# Side-chain swaps in a nanobody against a TfoX C-terminal domain

A helical phenylalanine, ringed by the side chains of a designed nanobody, was the most distinctive residue of the site examined here. The target was a bacterial TfoX C-terminal domain-containing protein, and the sequence used may represent just one domain.

Target sequence: MTELTSMTNIGAEMARKLRAVGIHSAEELMETGSKEAFFRLKTLYPQVCLVHLYTLEGAVQNVEFNSLSRDQKRDLRAFSDCLKGRTPPPPKAANPSENEDRL

Starting nanobody: QVQLVESGGGPVEAGGSLRLSCAASGRTSSIDLMAWFRQAPGKEREFLSVLSLSSGIPSIADSVKGRFTMSRDPAKITVYLQMNGLKPEDTAVYYCAAYRFSDGGSLYSPEGYKDWGQGTQVTVSS

The two are predicted to dock like this:
Amino acid sequence: MTELTSMTNIGAEMARKLRAVGIHSAEELMETGSKEAFFRLKTLYPQVCLVHLYTLEGAVQNVEFNSLSRDQKRDLRAFSDCLKGRTPPPPKAANPSENEDRL
Amino acid sequence: QVQLVESGGGPVEAGGSLRLSCAASGRTSSIDLMAWFRQAPGKEREFLSVLSLSSGIPSIADSVKGRFTMSRDPAKITVYLQMNGLKPEDTAVYYCAAYRFSDGGSLYSPEGYKDWGQGTQVTVSS
Repeated sequence: MTELTSMTNIGAEMARKLRAVGIHSAEELMETGSKEAFFRLKTLYPQVCLVHLYTLEGAVQNVEFNSLSRDQKRDLRAFSDCLKGRTPPPPKAANPSENEDRL
Repeated sequence: QVQLVESGGGPVEAGGSLRLSCAASGRTSSIDLMAWFRQAPGKEREFLSVLSLSSGIPSIADSVKGRFTMSRDPAKITVYLQMNGLKPEDTAVYYCAAYRFSDGGSLYSPEGYKDWGQGTQVTVSS
């Protein structure tokens, strides 16, 4: 079992969150896929946003998340947009992308 | 094609409990999430909960959190909605729906779901 933090784009904070949702290794994240992982994370951590989905897909594909193709980003944005119907967490939502990008 | 069949509805007194079931059959291998909605008379369908079939993790709408819980039978494609502390305001037709990551759409809106059950009536008397 390979540690999550060995994956491209995955730091200690993201790894902690992934373990909290039942994903404990690089192999498990690759098997789970970015969309299911994002769903689990968003359920426990409502501040998780589109950049985190790009981060997860980049990890699965072993590329930096900013190197995902145009078609991949379009698909992931469509999936993240389908989750935007959730009410944001109440206290800290003034600048949500900055607080979640510390991976 | 996927068929969804809800059951377990009926009359119940205020403060009571019901457990709804939704069984999926047919080409179920593509279903990623299953959800519960309800529709009260004269209102639009309201999201209640969604659950990942692979992980069993649910997400519950704030309006019913603490009273409703969602679970699955891991041996088959069946999900449950446990409803406790029922109120007259919970009177509605309750619908089960299936969601596929590939189809897209909002999890919290009926437009995100392509497959629906026919619904089961829950009636809460005072």

All structures and effects on binding were computed rather than measured. Residues are numbered sequentially along each chain, not by an antibody scheme.

In the starting model, binder residues L33, V50, S52 and L107 surrounded that phenylalanine, F39. The CDR2 serines S52, S54 and S55 hydrogen-bonded to target E36, while CDR3 reached target F79 and the end of its helix.

## F101L

With F101L in place, the binder was predicted to fall far short of the starting design. In CDR3, F101 had rested against target K35, E36 and F79, whereas the mutant could not be placed reliably on the target. Leucine is also nonpolar, so the ring's size or flatness probably mattered.

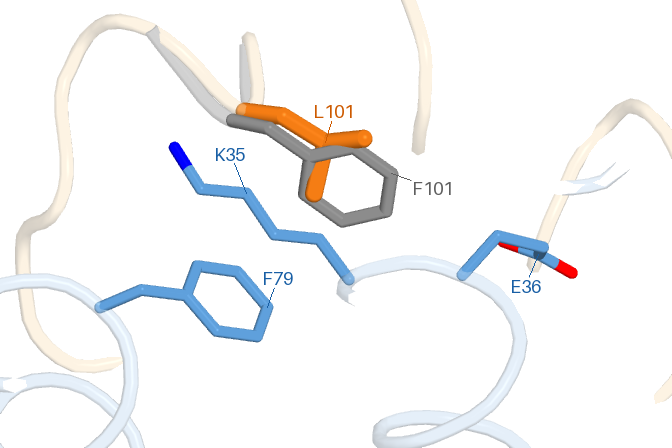
F101L overlaid on the earlier pose, with the old side chain in gray, the new one in orange and target K35, E36 and F79 in blue. Throughout, dashed lines are the polar contacts of just the one model drawn; a bond that most other predictions lack is treated as absent in the text.

## F101E

The F101E mutant's modelled grip was far looser than the starting design's. Glutamate could in principle pair with target K35, but no credible complex emerged. Losing the ring and placing a negative charge beside target E36 may both have contributed.

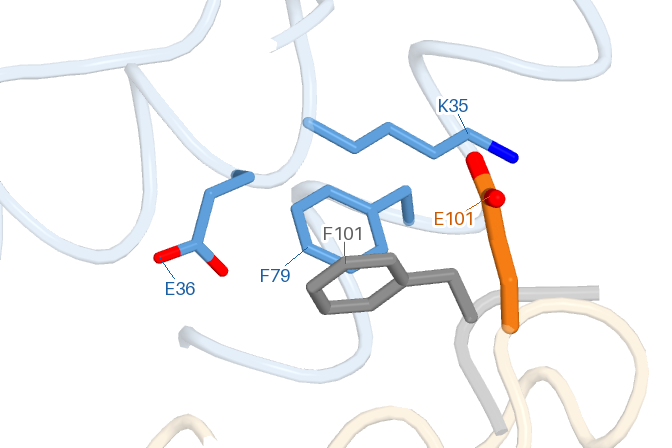
F101E overlaid on the earlier pose, with target K35, E36 and F79.

## F101K

Swapping in F101K gave a much weaker predicted binder, and the starting design remained the current lead. Although lysine might have complemented target E36, the binding mode was again uncertain. That neither charge served suggested a need for aromatic packing against target F79.

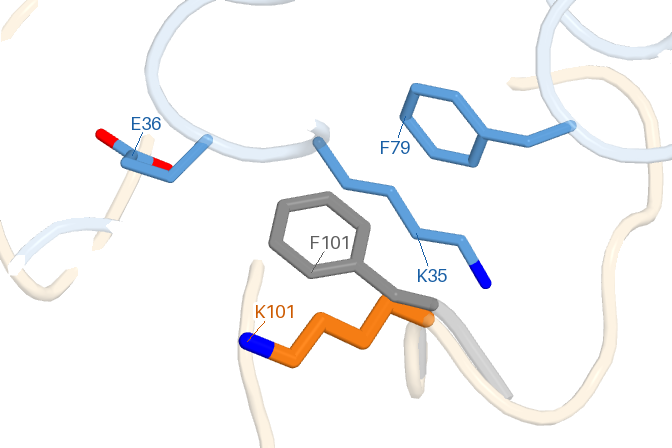
F101K superimposed on the earlier pose, beside target K35, E36 and F79.

## Y108N

With Y108N in CDR3, the mutant was predicted to outbind the starting design by a wide margin, and it became the current lead. Tyrosine had lain against target G85, whereas asparagine sat against target C82. Binder L107 also gained packing with C82, and binder I57 and S59 met target F39 as binder L33 left it. The smaller side chain may have let the whole nanobody seat more favorably.

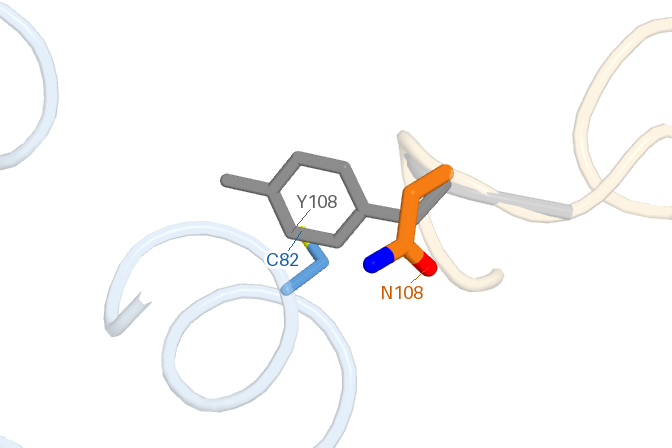
Y108N beside target C82, with the old binder overlaid on the new pose.

## G105N

The G105N mutant's computed hold was much looser than the current lead's. The CDR3 glycine had only grazed target D75, and asparagine made no consistent contact. So small a loss hardly explained the result, though the loop may need a backbone shape that glycine adopts more easily.

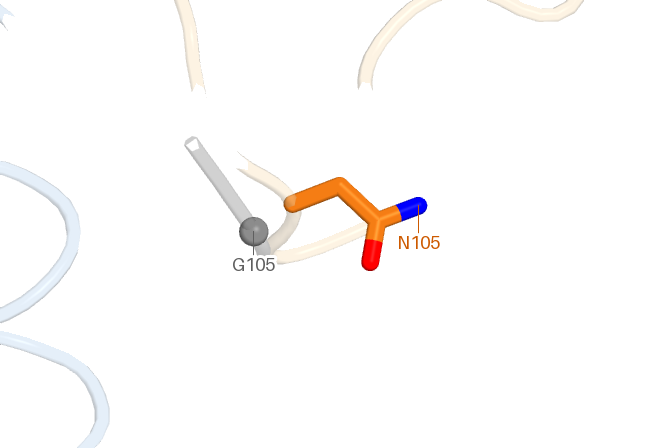
G105N, with no target residue near enough to be drawn.

## P58G

Introducing P58G weakened predicted binding. Proline and glycine alike only brushed target F39 and T43, but the nanobody shifted. Binder I57 and S59 lost target F39, binder L33 regained it, and binder L107 lost target F79. Proline's rigidity probably helped hold CDR2 in position.

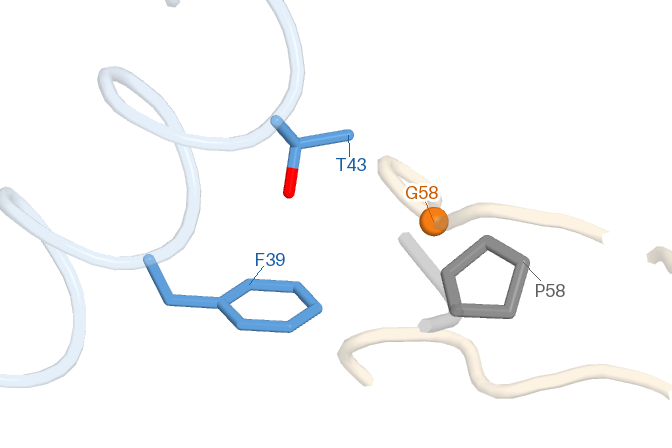
P58G with target F39 and T43.

## L107E

With L107E in place, the binder was predicted to underperform the current lead badly. The CDR3 leucine had nestled among target F79, C82 and L83, and the mutant had no dependable binding mode. Stripping water from a carboxylate to bury it in this nonpolar patch would likely be costly.

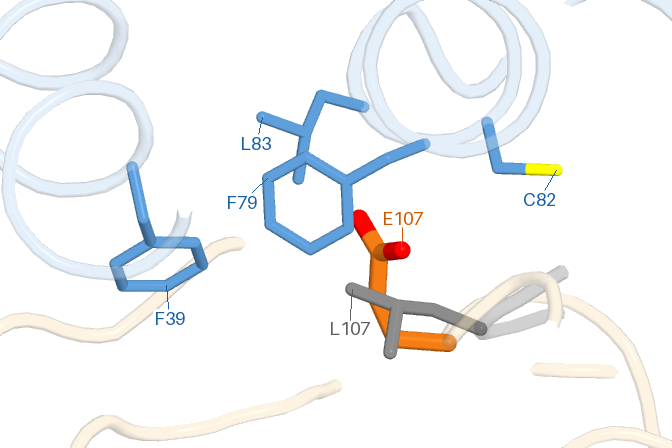
L107E with target F39, F79, C82 and L83.

## F101L on the Y108N background

The modelled grip of this F101L mutant was far looser than the current lead's. F101 had by now added a backbone hydrogen bond to target K35 to its packing against K35, E36 and F79. Leucine again left the placement uncertain, suggesting that Y108N had not relieved the dependence on the ring.

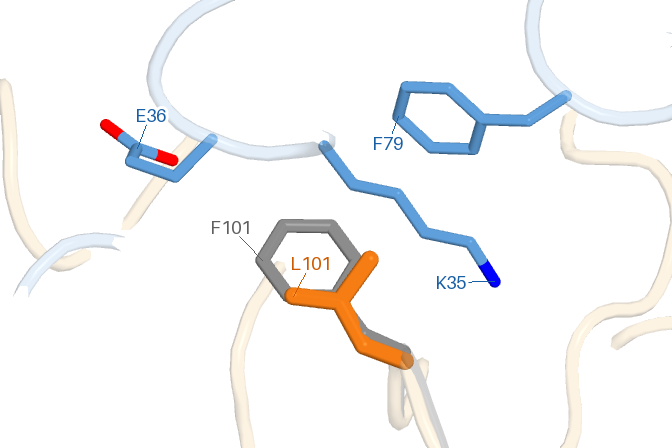
F101L overlaid on the pose of the Y108N design, with target K35, E36 and F79.

## F101P

Swapping in F101P produced a far weaker binder in the prediction, with no convincing complex. Proline lacks the aromatic surface that had covered target K35, E36 and F79. It also restricts the backbone, which may have disturbed the hydrogen bond to K35.

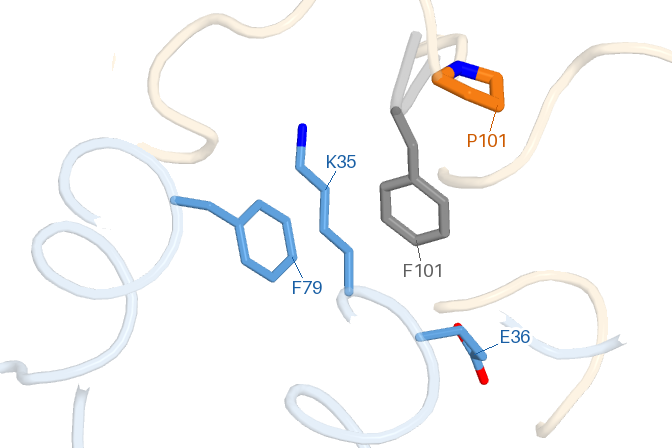
F101P laid over the earlier pose, with target K35, E36 and F79.

## Y99L

With Y99L, computed binding fell well below that of the current lead. The CDR3 tyrosine had leaned on target F79, while leucine kept no stable contact with the target. The shorter side chain probably could not span the gap.

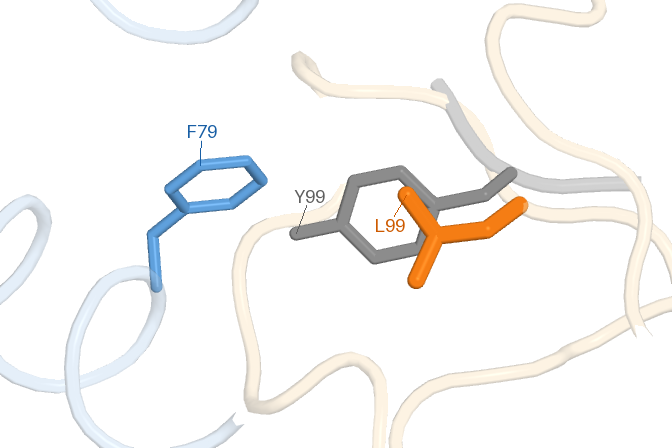
Y99L with target F79.

## S55D

The S55D mutant's predicted grip was much looser than before. Serine had hydrogen-bonded to target E36 and lain against target R40, but the mutant could not be positioned with confidence. Aspartate replaced a hydrogen-bond donor with a negative charge, and repulsion from E36 plausibly outweighed any attraction to R40.

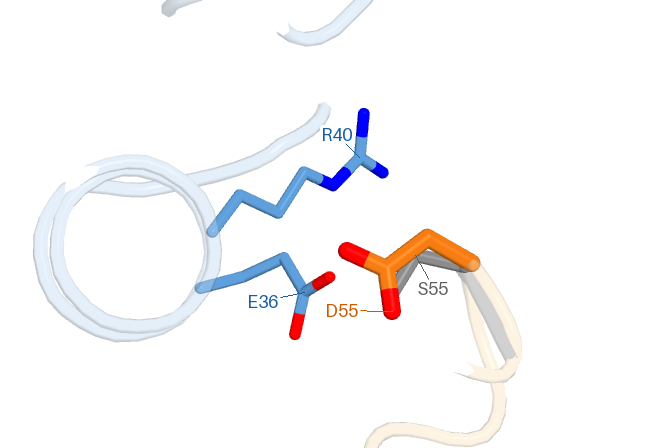
S55D overlaid on the earlier pose, with target E36 and R40.

## L33F

Swapping in L33F gave a stronger predicted binder, which became the current lead with Y108N retained. The CDR1 leucine had only skimmed target E36 and F79, whereas phenylalanine packed against both F39 and F79. This aromatic bridge apparently outweighed the loss of binder F101's backbone hydrogen bond to target K35 and of binder L107's contact with target L83.

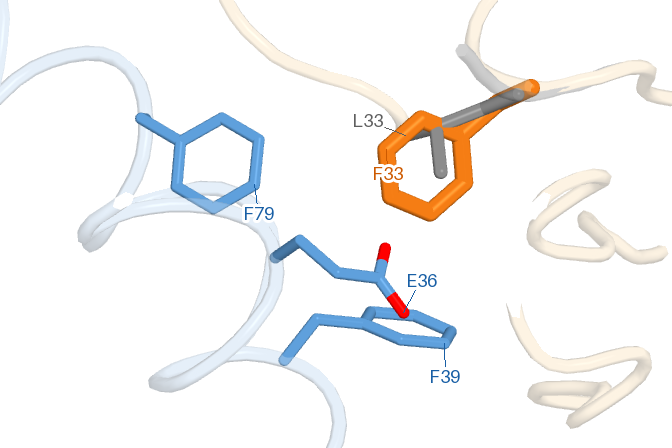
L33F with target E36, F39 and F79.

## I57M

With I57M in CDR2, the binder was expected to underperform the current lead. Isoleucine had touched target F39, R40 and T43, and methionine kept R40 and T43 but lost F39. Branching near the backbone may have supplied bulk beside the ring that the linear methionine could not.

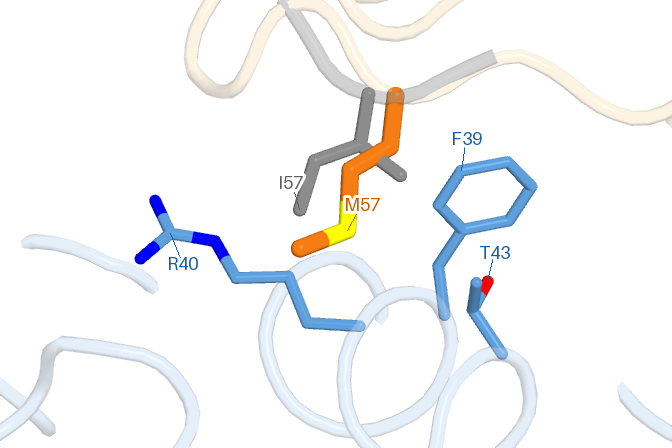
I57M with target F39, R40 and T43.

## S52N

The S52N mutant's modelled hold was far looser than the current lead's, and its placement was unresolved. Serine had hydrogen-bonded to target E36 while tucked against target F39. Asparagine can also donate hydrogen bonds, so its extra bulk or different geometry was the likelier problem.

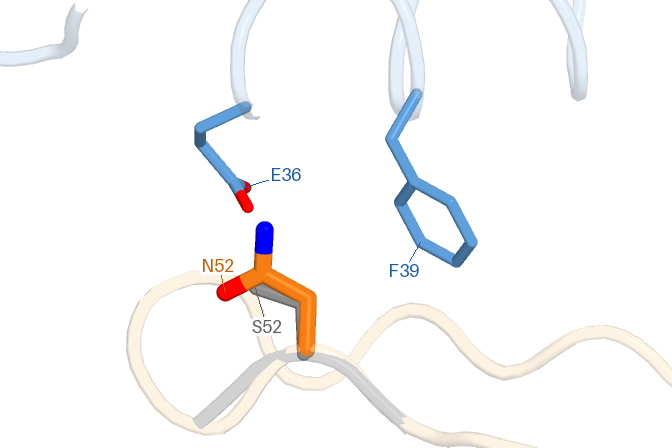
S52N superimposed on the earlier pose, with target E36 and F39.

## L107F

Introducing L107F strengthened predicted binding, and this mutant became the current lead. Phenylalanine kept leucine's contacts with target F39, F79 and C82 and extended to L83, probably filling the nonpolar patch more completely. The backbones of binder F101 and G105 gained hydrogen bonds to target K35 and D75, respectively, and binder N108 gained one to target R86. Binder Y99, however, lost its contact with target F79.

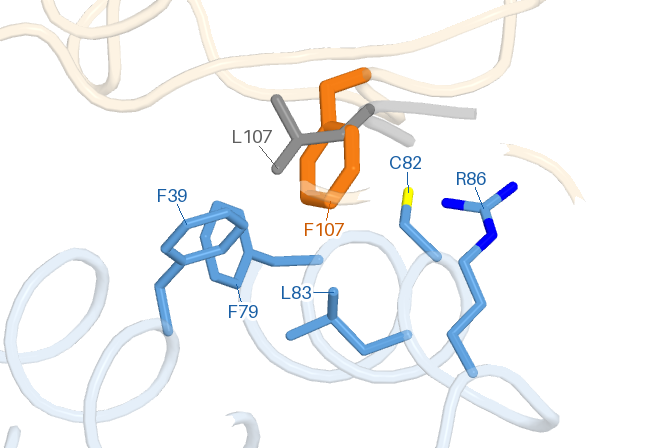
L107F with target F39, F79, C82, L83 and R86.

## V50N

With V50N in CDR2, the binder was predicted to trail far behind the current lead, and the swap was not kept. Valine had pressed against target F39, whereas asparagine found no lasting contact. Binder F33 also lost target F79, and binder F47 and N108 lost target R86, although binder S59 picked it up. A polar amide probably suited the nonpolar cluster around F39 poorly.

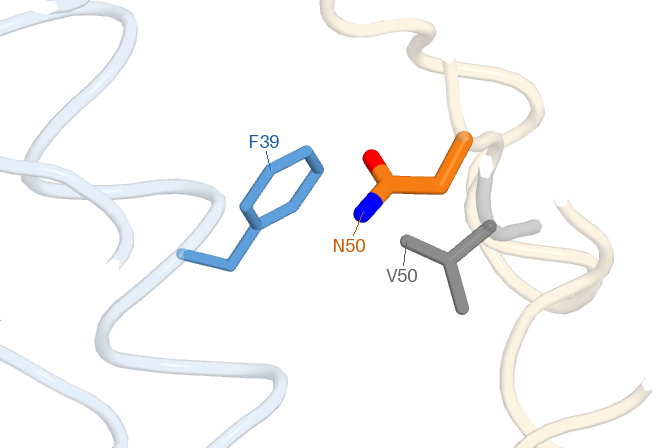
V50N with target F39.

## The design carrying L33F, L107F and Y108N

The best design overall combined L33F, L107F and Y108N. It was predicted to bind far better than the starting nanobody, and its interface was modelled with confidence.

Final sequence: QVQLVESGGGPVEAGGSLRLSCAASGRTSSIDFMAWFRQAPGKEREFLSVLSLSSGIPSIADSVKGRFTMSRDPAKITVYLQMNGLKPEDTAVYYCAAYRFSDGGSFNSPEGYKDWGQGTQVTVSS

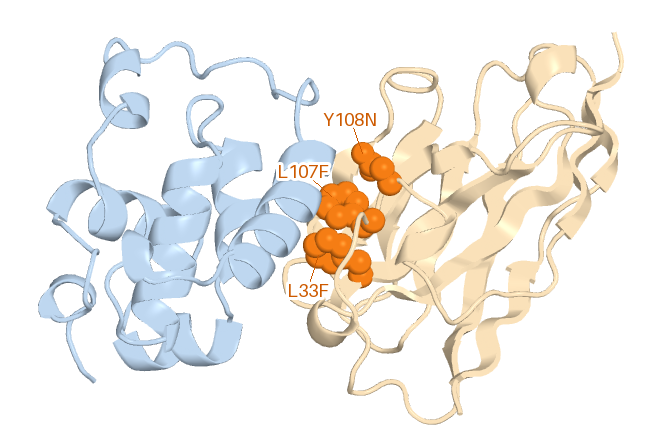
The final complex, with the target in pale blue, the binder in pale orange and the side chains changed by L33F, L107F and Y108N as orange spheres.

## What the predictions favored

The predictions favored aromatic and nonpolar packing around target F39 and F79. Phenylalanine did better than leucine at binder positions 33, 101 and 107, supported by the branched V50 and I57 against target F39. Target E36 was served by small hydroxyl donors at binder positions 52, 54 and 55, although S54 was never varied. At binder position 108, the compact, polar asparagine was preferred to tyrosine and ultimately hydrogen-bonded to target R86 and the backbone of target C82.

Within the binder, the predictions argued against charge or proline at 101, acidic residues at 55 and 107, asparagine at 50 and 52, and methionine at 57. They also favored keeping P58, Y99 and G105, whose replacement lowered computed binding even though they had little direct contact with the target.